# Antibody Fv variants against ThiS

The target is the bacterial thiamine biosynthesis protein ThiS.

Target sequence: MTLTASPSSIQLNGQPYVTSAPDVLALVAELLGKPLRSDGSCASGARLGVAVAVNGVVVPRVQWQGTPVAAGQRIEVVTAKQGG

Starting Fv, with heavy (HC) and light (LC) chains each numbered sequentially: VH: EVQLLESGGGLVQPGGSLRLSCAASGFTLSNYAMSWVRQAPGKGLEWVSSILPGGVNTYYADSVKGRFTISRDNSKNTLYLQMNSLRAEDTAVYYCARTNKYSGLTLDHMAVWGQGTTVTVSS VL: QAVLTQPASLSASPGASASLTCTLRSGIDDDDYYIYWYQQKPGSPPQYLLRYYSDSFKQQGSGVPSRFSGSKDASANAGILLISGLQSEDEADYYCMIRHGLSIVFGGGTKLTVL

Backbone model:
Amino acid sequence: MTLTASPSSIQLNGQPYVTSAPDVLALVAELLGKPLRSDGSCASGARLGVAVAVNGVVVPRVQWQGTPVAAGQRIEVVTAKQGG
Amino acid sequence: EVQLLESGGGLVQPGGSLRLSCAASGFTLSNYAMSWVRQAPGKGLEWVSSILPGGVNTYYADSVKGRFTISRDNSKNTLYLQMNSLRAEDTAVYYCARTNKYSGLTLDHMAVWGQGTTVTVSS
Amino acid sequence: QAVLTQPASLSASPGASASLTCTLRSGIDDDDYYIYWYQQKPGSPPQYLLRYYSDSFKQQGSGVPSRFSGSKDASANAGILLISGLQSEDEADYYCMIRHGLSIVFGGGTKLTVL
Repeated sequence: MTLTASPSSIQLNGQPYVTSAPDVLALVAELLGKPLRSDGSCASGARLGVAVAVNGVVVPRVQWQGTPVAAGQRIEVVTAKQGG
Repeated sequence: EVQLLESGGGLVQPGGSLRLSCAASGFTLSNYAMSWVRQAPGKGLEWVSSILPGGVNTYYADSVKGRFTISRDNSKNTLYLQMNSLRAEDTAVYYCARTNKYSGLTLDHMAVWGQGTTVTVSS
Repeated sequence: QAVLTQPASLSASPGASASLTCTLRSGIDDDDYYIYWYQQKPGSPPQYLLRYYSDSFKQQGSGVPSRFSGSKDASANAGILLISGLQSEDEADYYCMIRHGLSIVFGGGTKLTVL
């Protein structure tokens, strides 16, 4: 139902990355391949071991929704667990 | 109308190279994440590689890292898989597949598949 | 150790139900993943059926009949594809899939025979 978002070109963990995510919540959900609640927790209730910084400033989990993702940002997403 | 058509398969000796093509019609390929999935004769599906919208982020199965390169040419609406240093275990039907557009999930389901192209690596 | 394990074969009668399992490797919790299901008939590419994370987060593929549904069995650490009202055209190979890390992983597949 929402309008189609324009892609943003960002630096994600030091590499170029293109996303249509409008905010940090959407970006993290996209990267992890799972749905997130508006407070950044897993839809199943499981806790994420994920930290996010935008342009060097930590964004607390409860602020991921509504924190914009925009072209030219440097975003770091760090997990406590390694895939694999 | 939405179609994917693979080509470029064939018989090649171990250590050789092939480039597979996947021509897309009915949609703009660069707006979707695209994947290569292979299936060895009588075996199951194996993911090979994916490329995200915008064409900058690529991912590879461990079994092909360093040997295979996924790419696309937006002007030709075509996805490629460059396969180098081919081995007998690379023998398979290779499918290209389109994932969803702007789903909010990276590498979501593969809803559109080509018919595949066969690669045989044999001495 | 395989990330996803599926039984090699399963048989069921027309009109009955088949419950296809996709078991995740120890250390990988089914609660944390979308489990995707694909059908493949001989000589054809796979076709997407559905994905299931929870009753609140699931998606049926376009044109896929409602007799196909997904669920999870936490005690078995498994995703489940339920096919009710089995028809002869449901005879096929079925693959589960997850995203694991930055990779996509398929199960080994189950051949469903409808007799």

All structures and binding outcomes here are computed predictions, not experimental measurements.

## 1. LC D32W, Y53Q and F57L

Versus the starting design, the LC D32W, Y53Q and F57L candidate is predicted to be the weaker binder. Originally, LC Tyr53 and Phe57 rest against target Pro35, while LC Asp32 grazes target Ser44. The candidate cannot be placed reliably; losing aromatic packing around the proline may contribute.

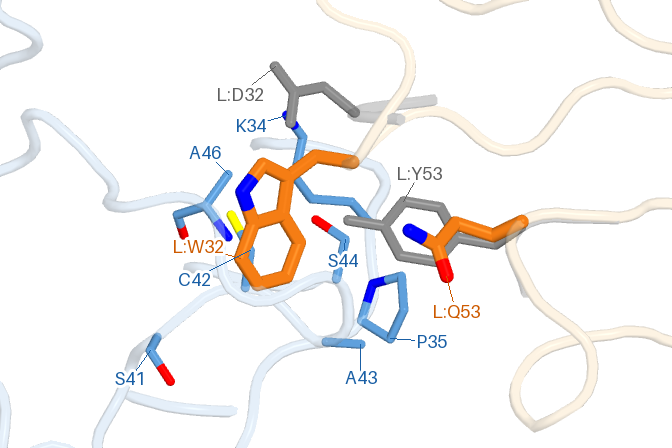
LC D32W and Y53Q on the earlier pose near target Pro35 and Ser44, with old side chains gray, new ones orange and target residues blue. Dashes in these pictures mark polar contacts in a single prediction; the text goes by what most predictions agree on, which may be fewer bonds.

## 2. HC N57I

HC N57I produces looser predicted binding than the starting design. HC Asn57 has no stable target contact, yet isoleucine leaves the pose uncertain. The contacts do not explain this result.

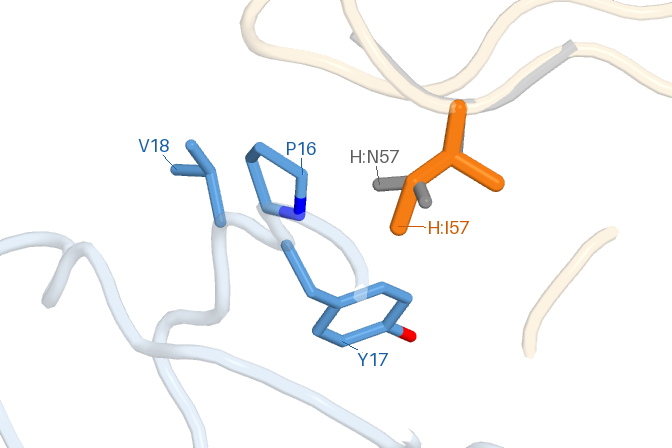
HC N57I on the earlier pose, near target Pro16 and Tyr17.

## 3. HC V56T and G104P, LC R99T

In silico, affinity with HC V56T, HC G104P and LC R99T declines relative to the start. LC Arg99 originally hydrogen-bonds to the backbone of target Leu31, which threonine may be too short to reach. Proline could also constrain the HC loop beside target Glu30, but no dependable pose tests either idea.

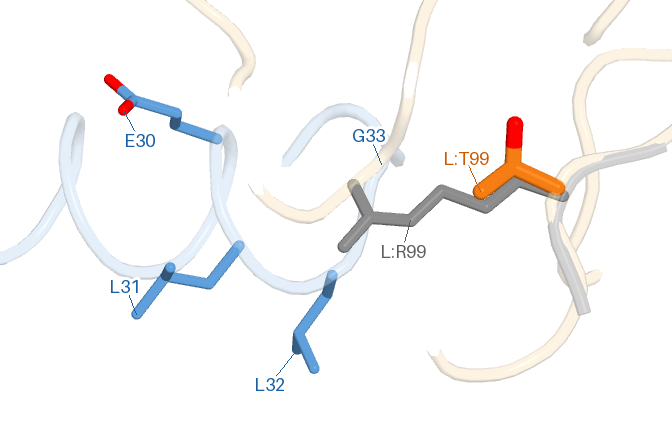
LC R99T on the earlier pose, near target Leu31 and Leu32.

## 4. HC V56M and N57W, LC R99V

Versus the start, the candidate with HC V56M, HC N57W and LC R99V is expected to be the weaker binder. Neither original HC residue contacts the target steadily, whereas valine cannot supply a side-chain hydrogen bond in place of LC Arg99. The new pose is uncertain.

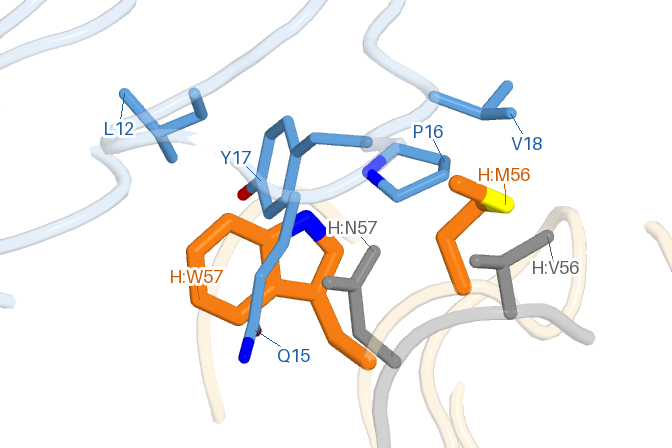
HC N57W and V56M on the earlier pose, near target Gln15 and Tyr17.

## 5. HC Y102K, LC H100E and I104Y

HC Y102K with LC H100E and I104Y produces tighter predicted binding than the start and becomes the working design. None of the new residues contacts the target steadily, and the packing of LC His100 against target Gly84 disappears. The benefit may be indirect: LC Leu102 now meets target Leu31, and HC Thr106 trades a backbone-to-backbone hydrogen bond with target Glu30 for one to its side chain.

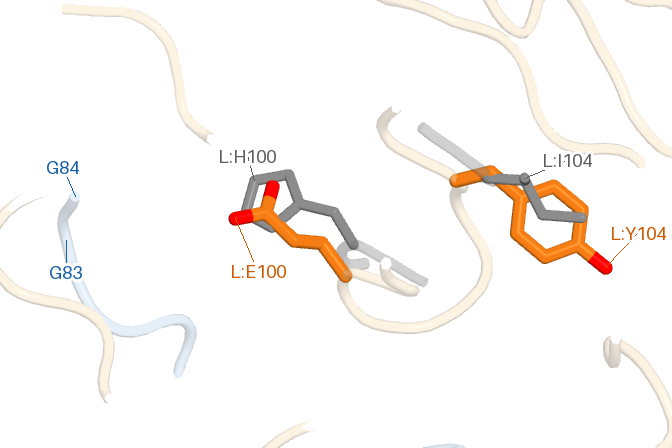
LC H100E and I104Y, with target Gly83 and Gly84.

## 6. HC N57F and T106H, LC R99L

Computed affinity with HC N57F, HC T106H and LC R99L falls far below that of the working design. HC Thr106 hydrogen-bonds to target Tyr17 and Glu30, and LC Arg99 to the target backbone at Glu30 and Leu31. Bulkier histidine and nonpolar leucine plausibly disrupt this network, although no reliable pose emerges.

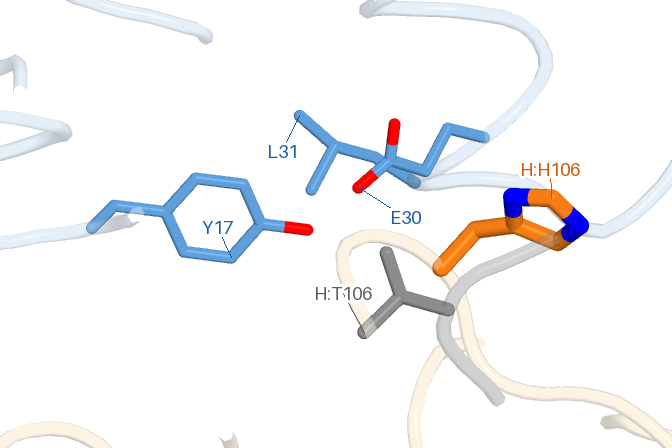
HC T106H on the earlier pose, near target Tyr17 and Glu30.

## 7. LC Y34Q, Y53W and G101E

Versus the working design, the LC Y34Q, Y53W and G101E candidate is predicted to be a much weaker binder. Both original tyrosines lie against target Pro35, and LC Gly101 skims target Leu31. Removing one ring and enlarging the other may spoil that fit, but the new geometry is unresolved.

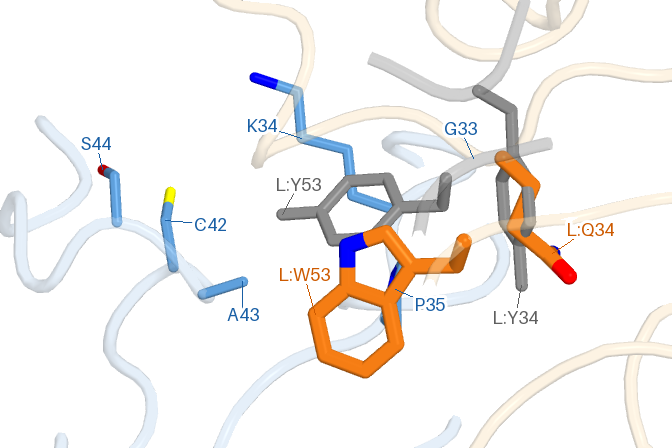
LC Y53W and Y34Q, with target Lys34, Pro35 and Ala43.

## 8. LC L102M

LC L102M produces tighter modelled binding than the working design and is carried forward. Both leucine and methionine contact target Leu31; the flexible, unbranched methionine may fit this hydrophobic helix residue better. The gain comes despite HC Thr106 losing its bond to the side chain of target Glu30.

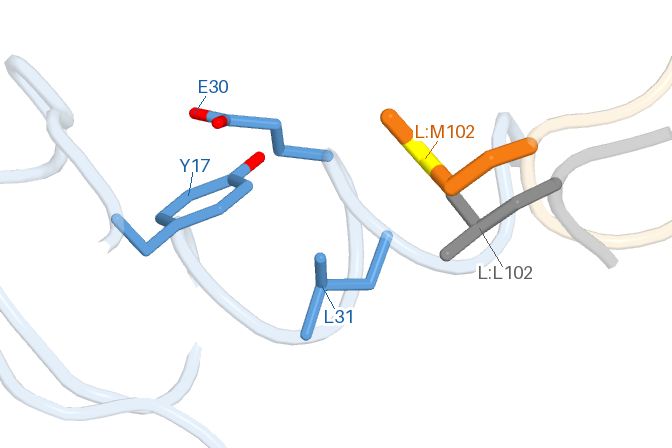
LC L102M, with target Tyr17, Glu30 and Leu31.

## 9. LC D31T, F57L and R99Q

In silico, affinity with LC D31T, F57L and R99Q improves greatly over the working design, and all three changes are kept. LC Thr31 gains packing against target Ala43, while LC Leu57 largely gives up phenylalanine's contacts. LC Gln99 retains the backbone bond to target Leu31, drops that to Glu30, and rests against Leu32.

The pose shifts, letting the backbones of HC Gly55 and Val56 hydrogen-bond to target Pro16 and Gln15, respectively. This strand pairing may underlie the gain, though no single change can be credited.

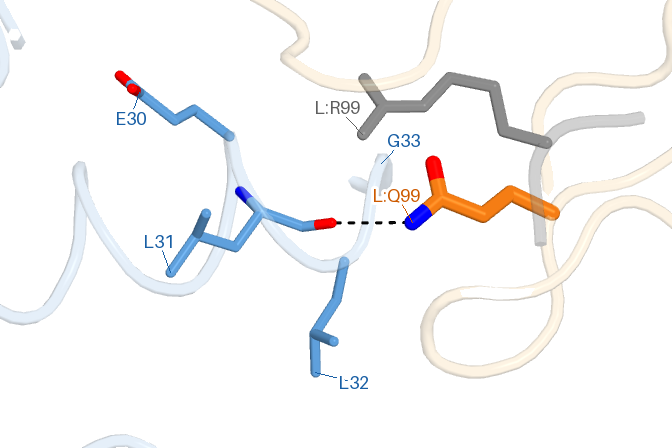
LC R99Q, with target Glu30, Leu31 and Leu32.

## 10. HC G55S, LC Y33F and E100Q

Versus the working design, the candidate with HC G55S, LC Y33F and LC E100Q is expected to be the weaker binder. HC Ser55 loses glycine's backbone bond to target Pro16. LC Phe33 still touches target Lys34 but, lacking the hydroxyl, no longer hydrogen-bonds to it. LC E100Q also removes a negative charge near that lysine. Any of these losses could matter.

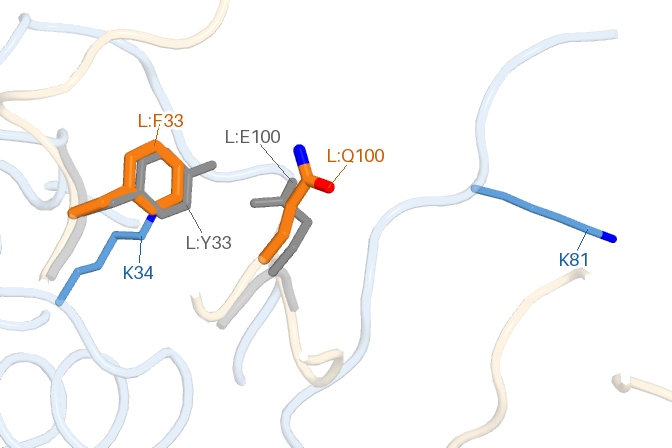
LC Y33F and E100Q, with target Lys34 and Lys81.

## 11. HC L107Y, LC Y53F and Q99I

HC L107Y with LC Y53F and Q99I produces much looser predicted binding than the working design. LC Phe53 preserves contact with target Pro35, and HC Tyr107 adds only glancing contacts. The likelier cause is LC Ile99, which cannot reproduce glutamine's hydrogen bond to target Leu31. HC Thr106 also loses a bond to the backbone of target Glu30.

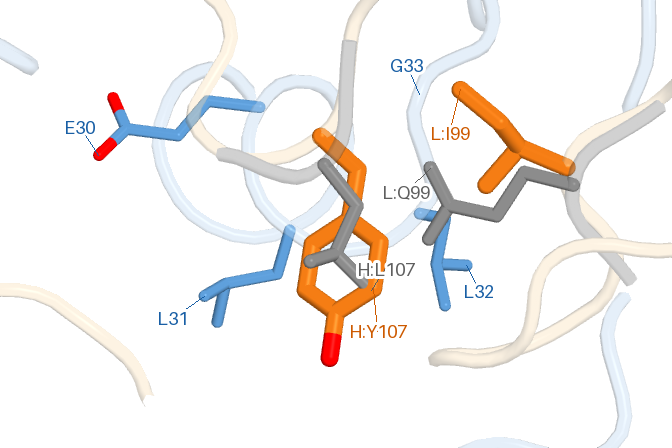
LC Q99I and HC L107Y, with target Glu30 through Gly33.

## 12. HC L52Y and G104Y, LC Y53M

Computed affinity with HC L52Y, HC G104Y and LC Y53M drops sharply relative to the working design. Replacing marginal contacts, HC Tyr52 meets target Tyr17 and HC Tyr104 covers target Val18 through Ser20, while LC Met53 stays on target Pro35. However, the pose shifts and HC Gly55 and Val56 lose their strand hydrogen bonds, which apparently outweighs the added packing.

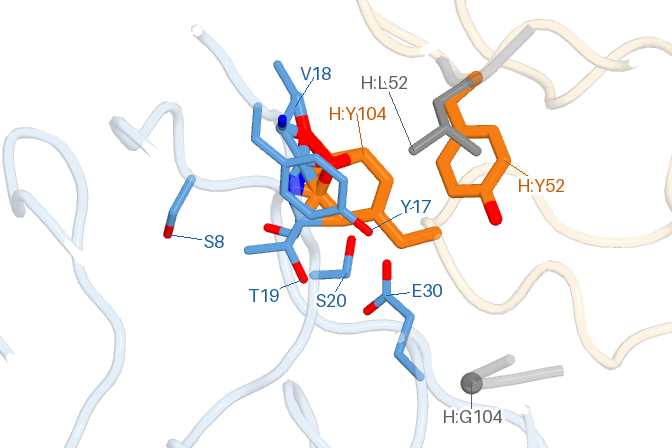
HC G104Y and L52Y near target Tyr17 through Ser20, with the old binder laid onto the new pose.

## 13. HC G55I and V56I, LC T31I

Versus the working design, the candidate with HC G55I, HC V56I and LC T31I is predicted to be a far weaker binder. HC Ile56 touches target Pro16 in a shifted pose, but its loop loses the hydrogen bonds to target Leu12, Gln15 and Pro16. LC Ile31 also leaves target Ala43. Added bulk may keep the HC loop from pairing with the strand.

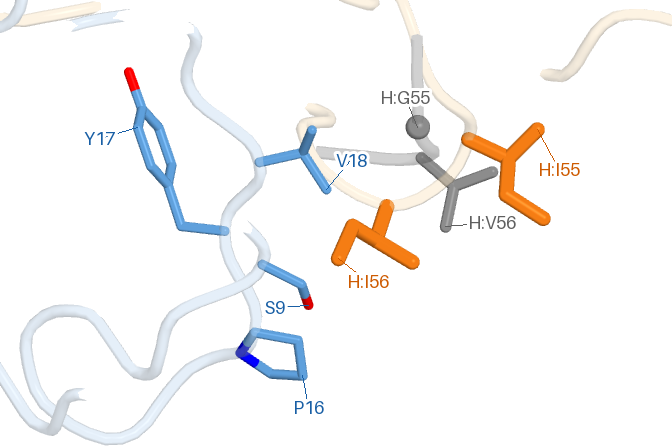
HC V56I and G55I near target Pro16 and Tyr17, with the old binder laid onto the new pose.

## 14. HC N57R, LC Y53R and Q99R

HC N57R with LC Y53R and Q99R produces far looser predicted binding than the working design. The arginines replace amides bonded to the target backbone at Leu12 and Leu31, and a ring against target Pro35. No trustworthy pose results. Earlier designs accommodate LC Arg99, so the other changes may be the more disruptive.

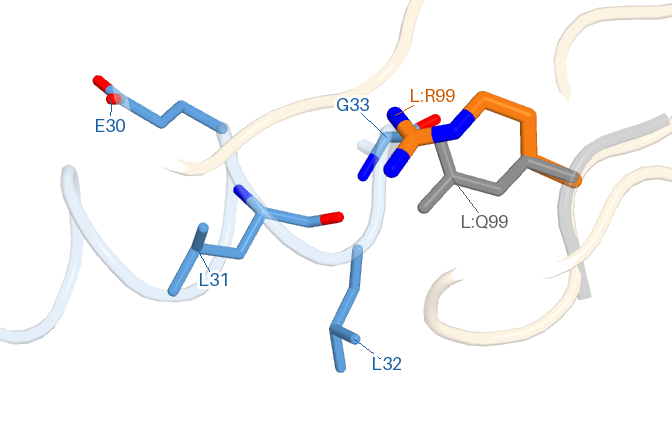
LC Q99R on the earlier pose, near target Leu31 and Leu32.

## 15. HC N57Y, LC D29K and E100Q

In silico, affinity with HC N57Y, LC D29K and LC E100Q declines steeply relative to the working design. The Fv adopts a different pose, with HC Tyr57 against target Leu32 and Lys34 instead of Leu12 and Gln15. LC Lys29 loses aspartate's contact with target Ser44, and LC Gln100 makes no lasting contact. Tyrosine may be too large for the asparagine's site.

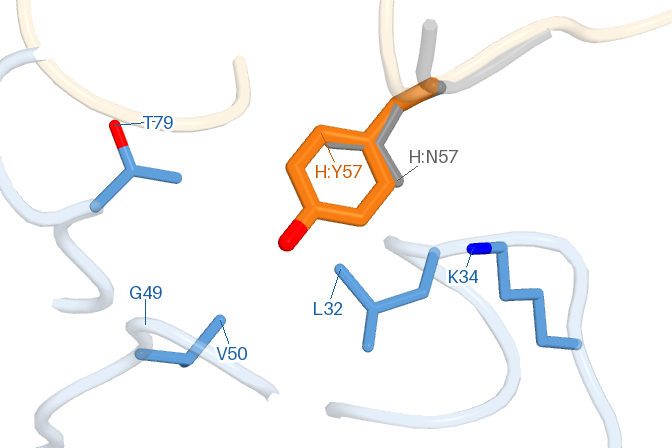
HC N57Y near target Leu32 and Lys34, with the old binder laid onto the new pose.

## Final design and target preferences

Candidate 9 ranks best, with far stronger predicted binding than the start. It carries HC Y102K and LC D31T, F57L, R99Q, H100E, L102M and I104Y.

Final sequence: VH: EVQLLESGGGLVQPGGSLRLSCAASGFTLSNYAMSWVRQAPGKGLEWVSSILPGGVNTYYADSVKGRFTISRDNSKNTLYLQMNSLRAEDTAVYYCARTNKKSGLTLDHMAVWGQGTTVTVSS VL: QAVLTQPASLSASPGASASLTCTLRSGIDDTDYYIYWYQQKPGSPPQYLLRYYSDSLKQQGSGVPSRFSGSKDASANAGILLISGLQSEDEADYYCMIQEGMSYVFGGGTKLTVL

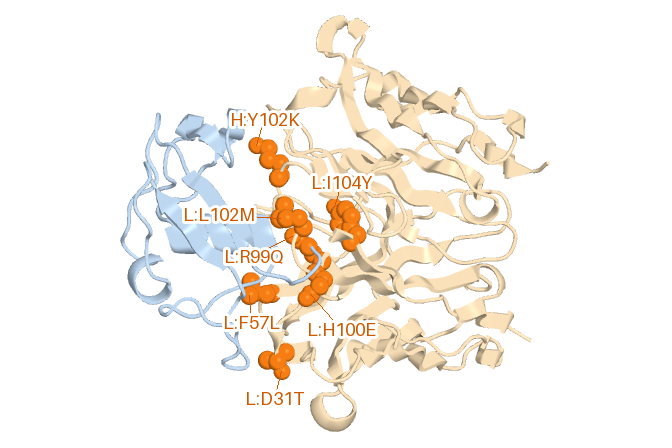
The final complex, with the target pale blue, the binder pale orange and side chains that differ from the start as orange spheres.

The predictions favor hydrogen bonds to the target's exposed backbone. Along the target strands at Leu12, Gln15 and Pro16, they prefer compact HC Gly55, Val56 and Asn57. At the target helix around Glu30 and Leu31, they favor small, polar HC Thr106, the amide of LC Gln99 and flexible, hydrophobic LC Met102. Aromatic LC Tyr33, Tyr34 and Tyr53 cover target Lys34 and Pro35, while small, polar LC Asp29, Thr31 and Asp32 meet target Cys42 through Ser44.

The predictions disfavor larger residues at HC 55 and 57, nonpolar residues at LC 99, and extra packing that displaces the strand hydrogen bonds. Only HC N57I and LC L102M are tested alone, so the other preferences are inferred from contacts and combined changes.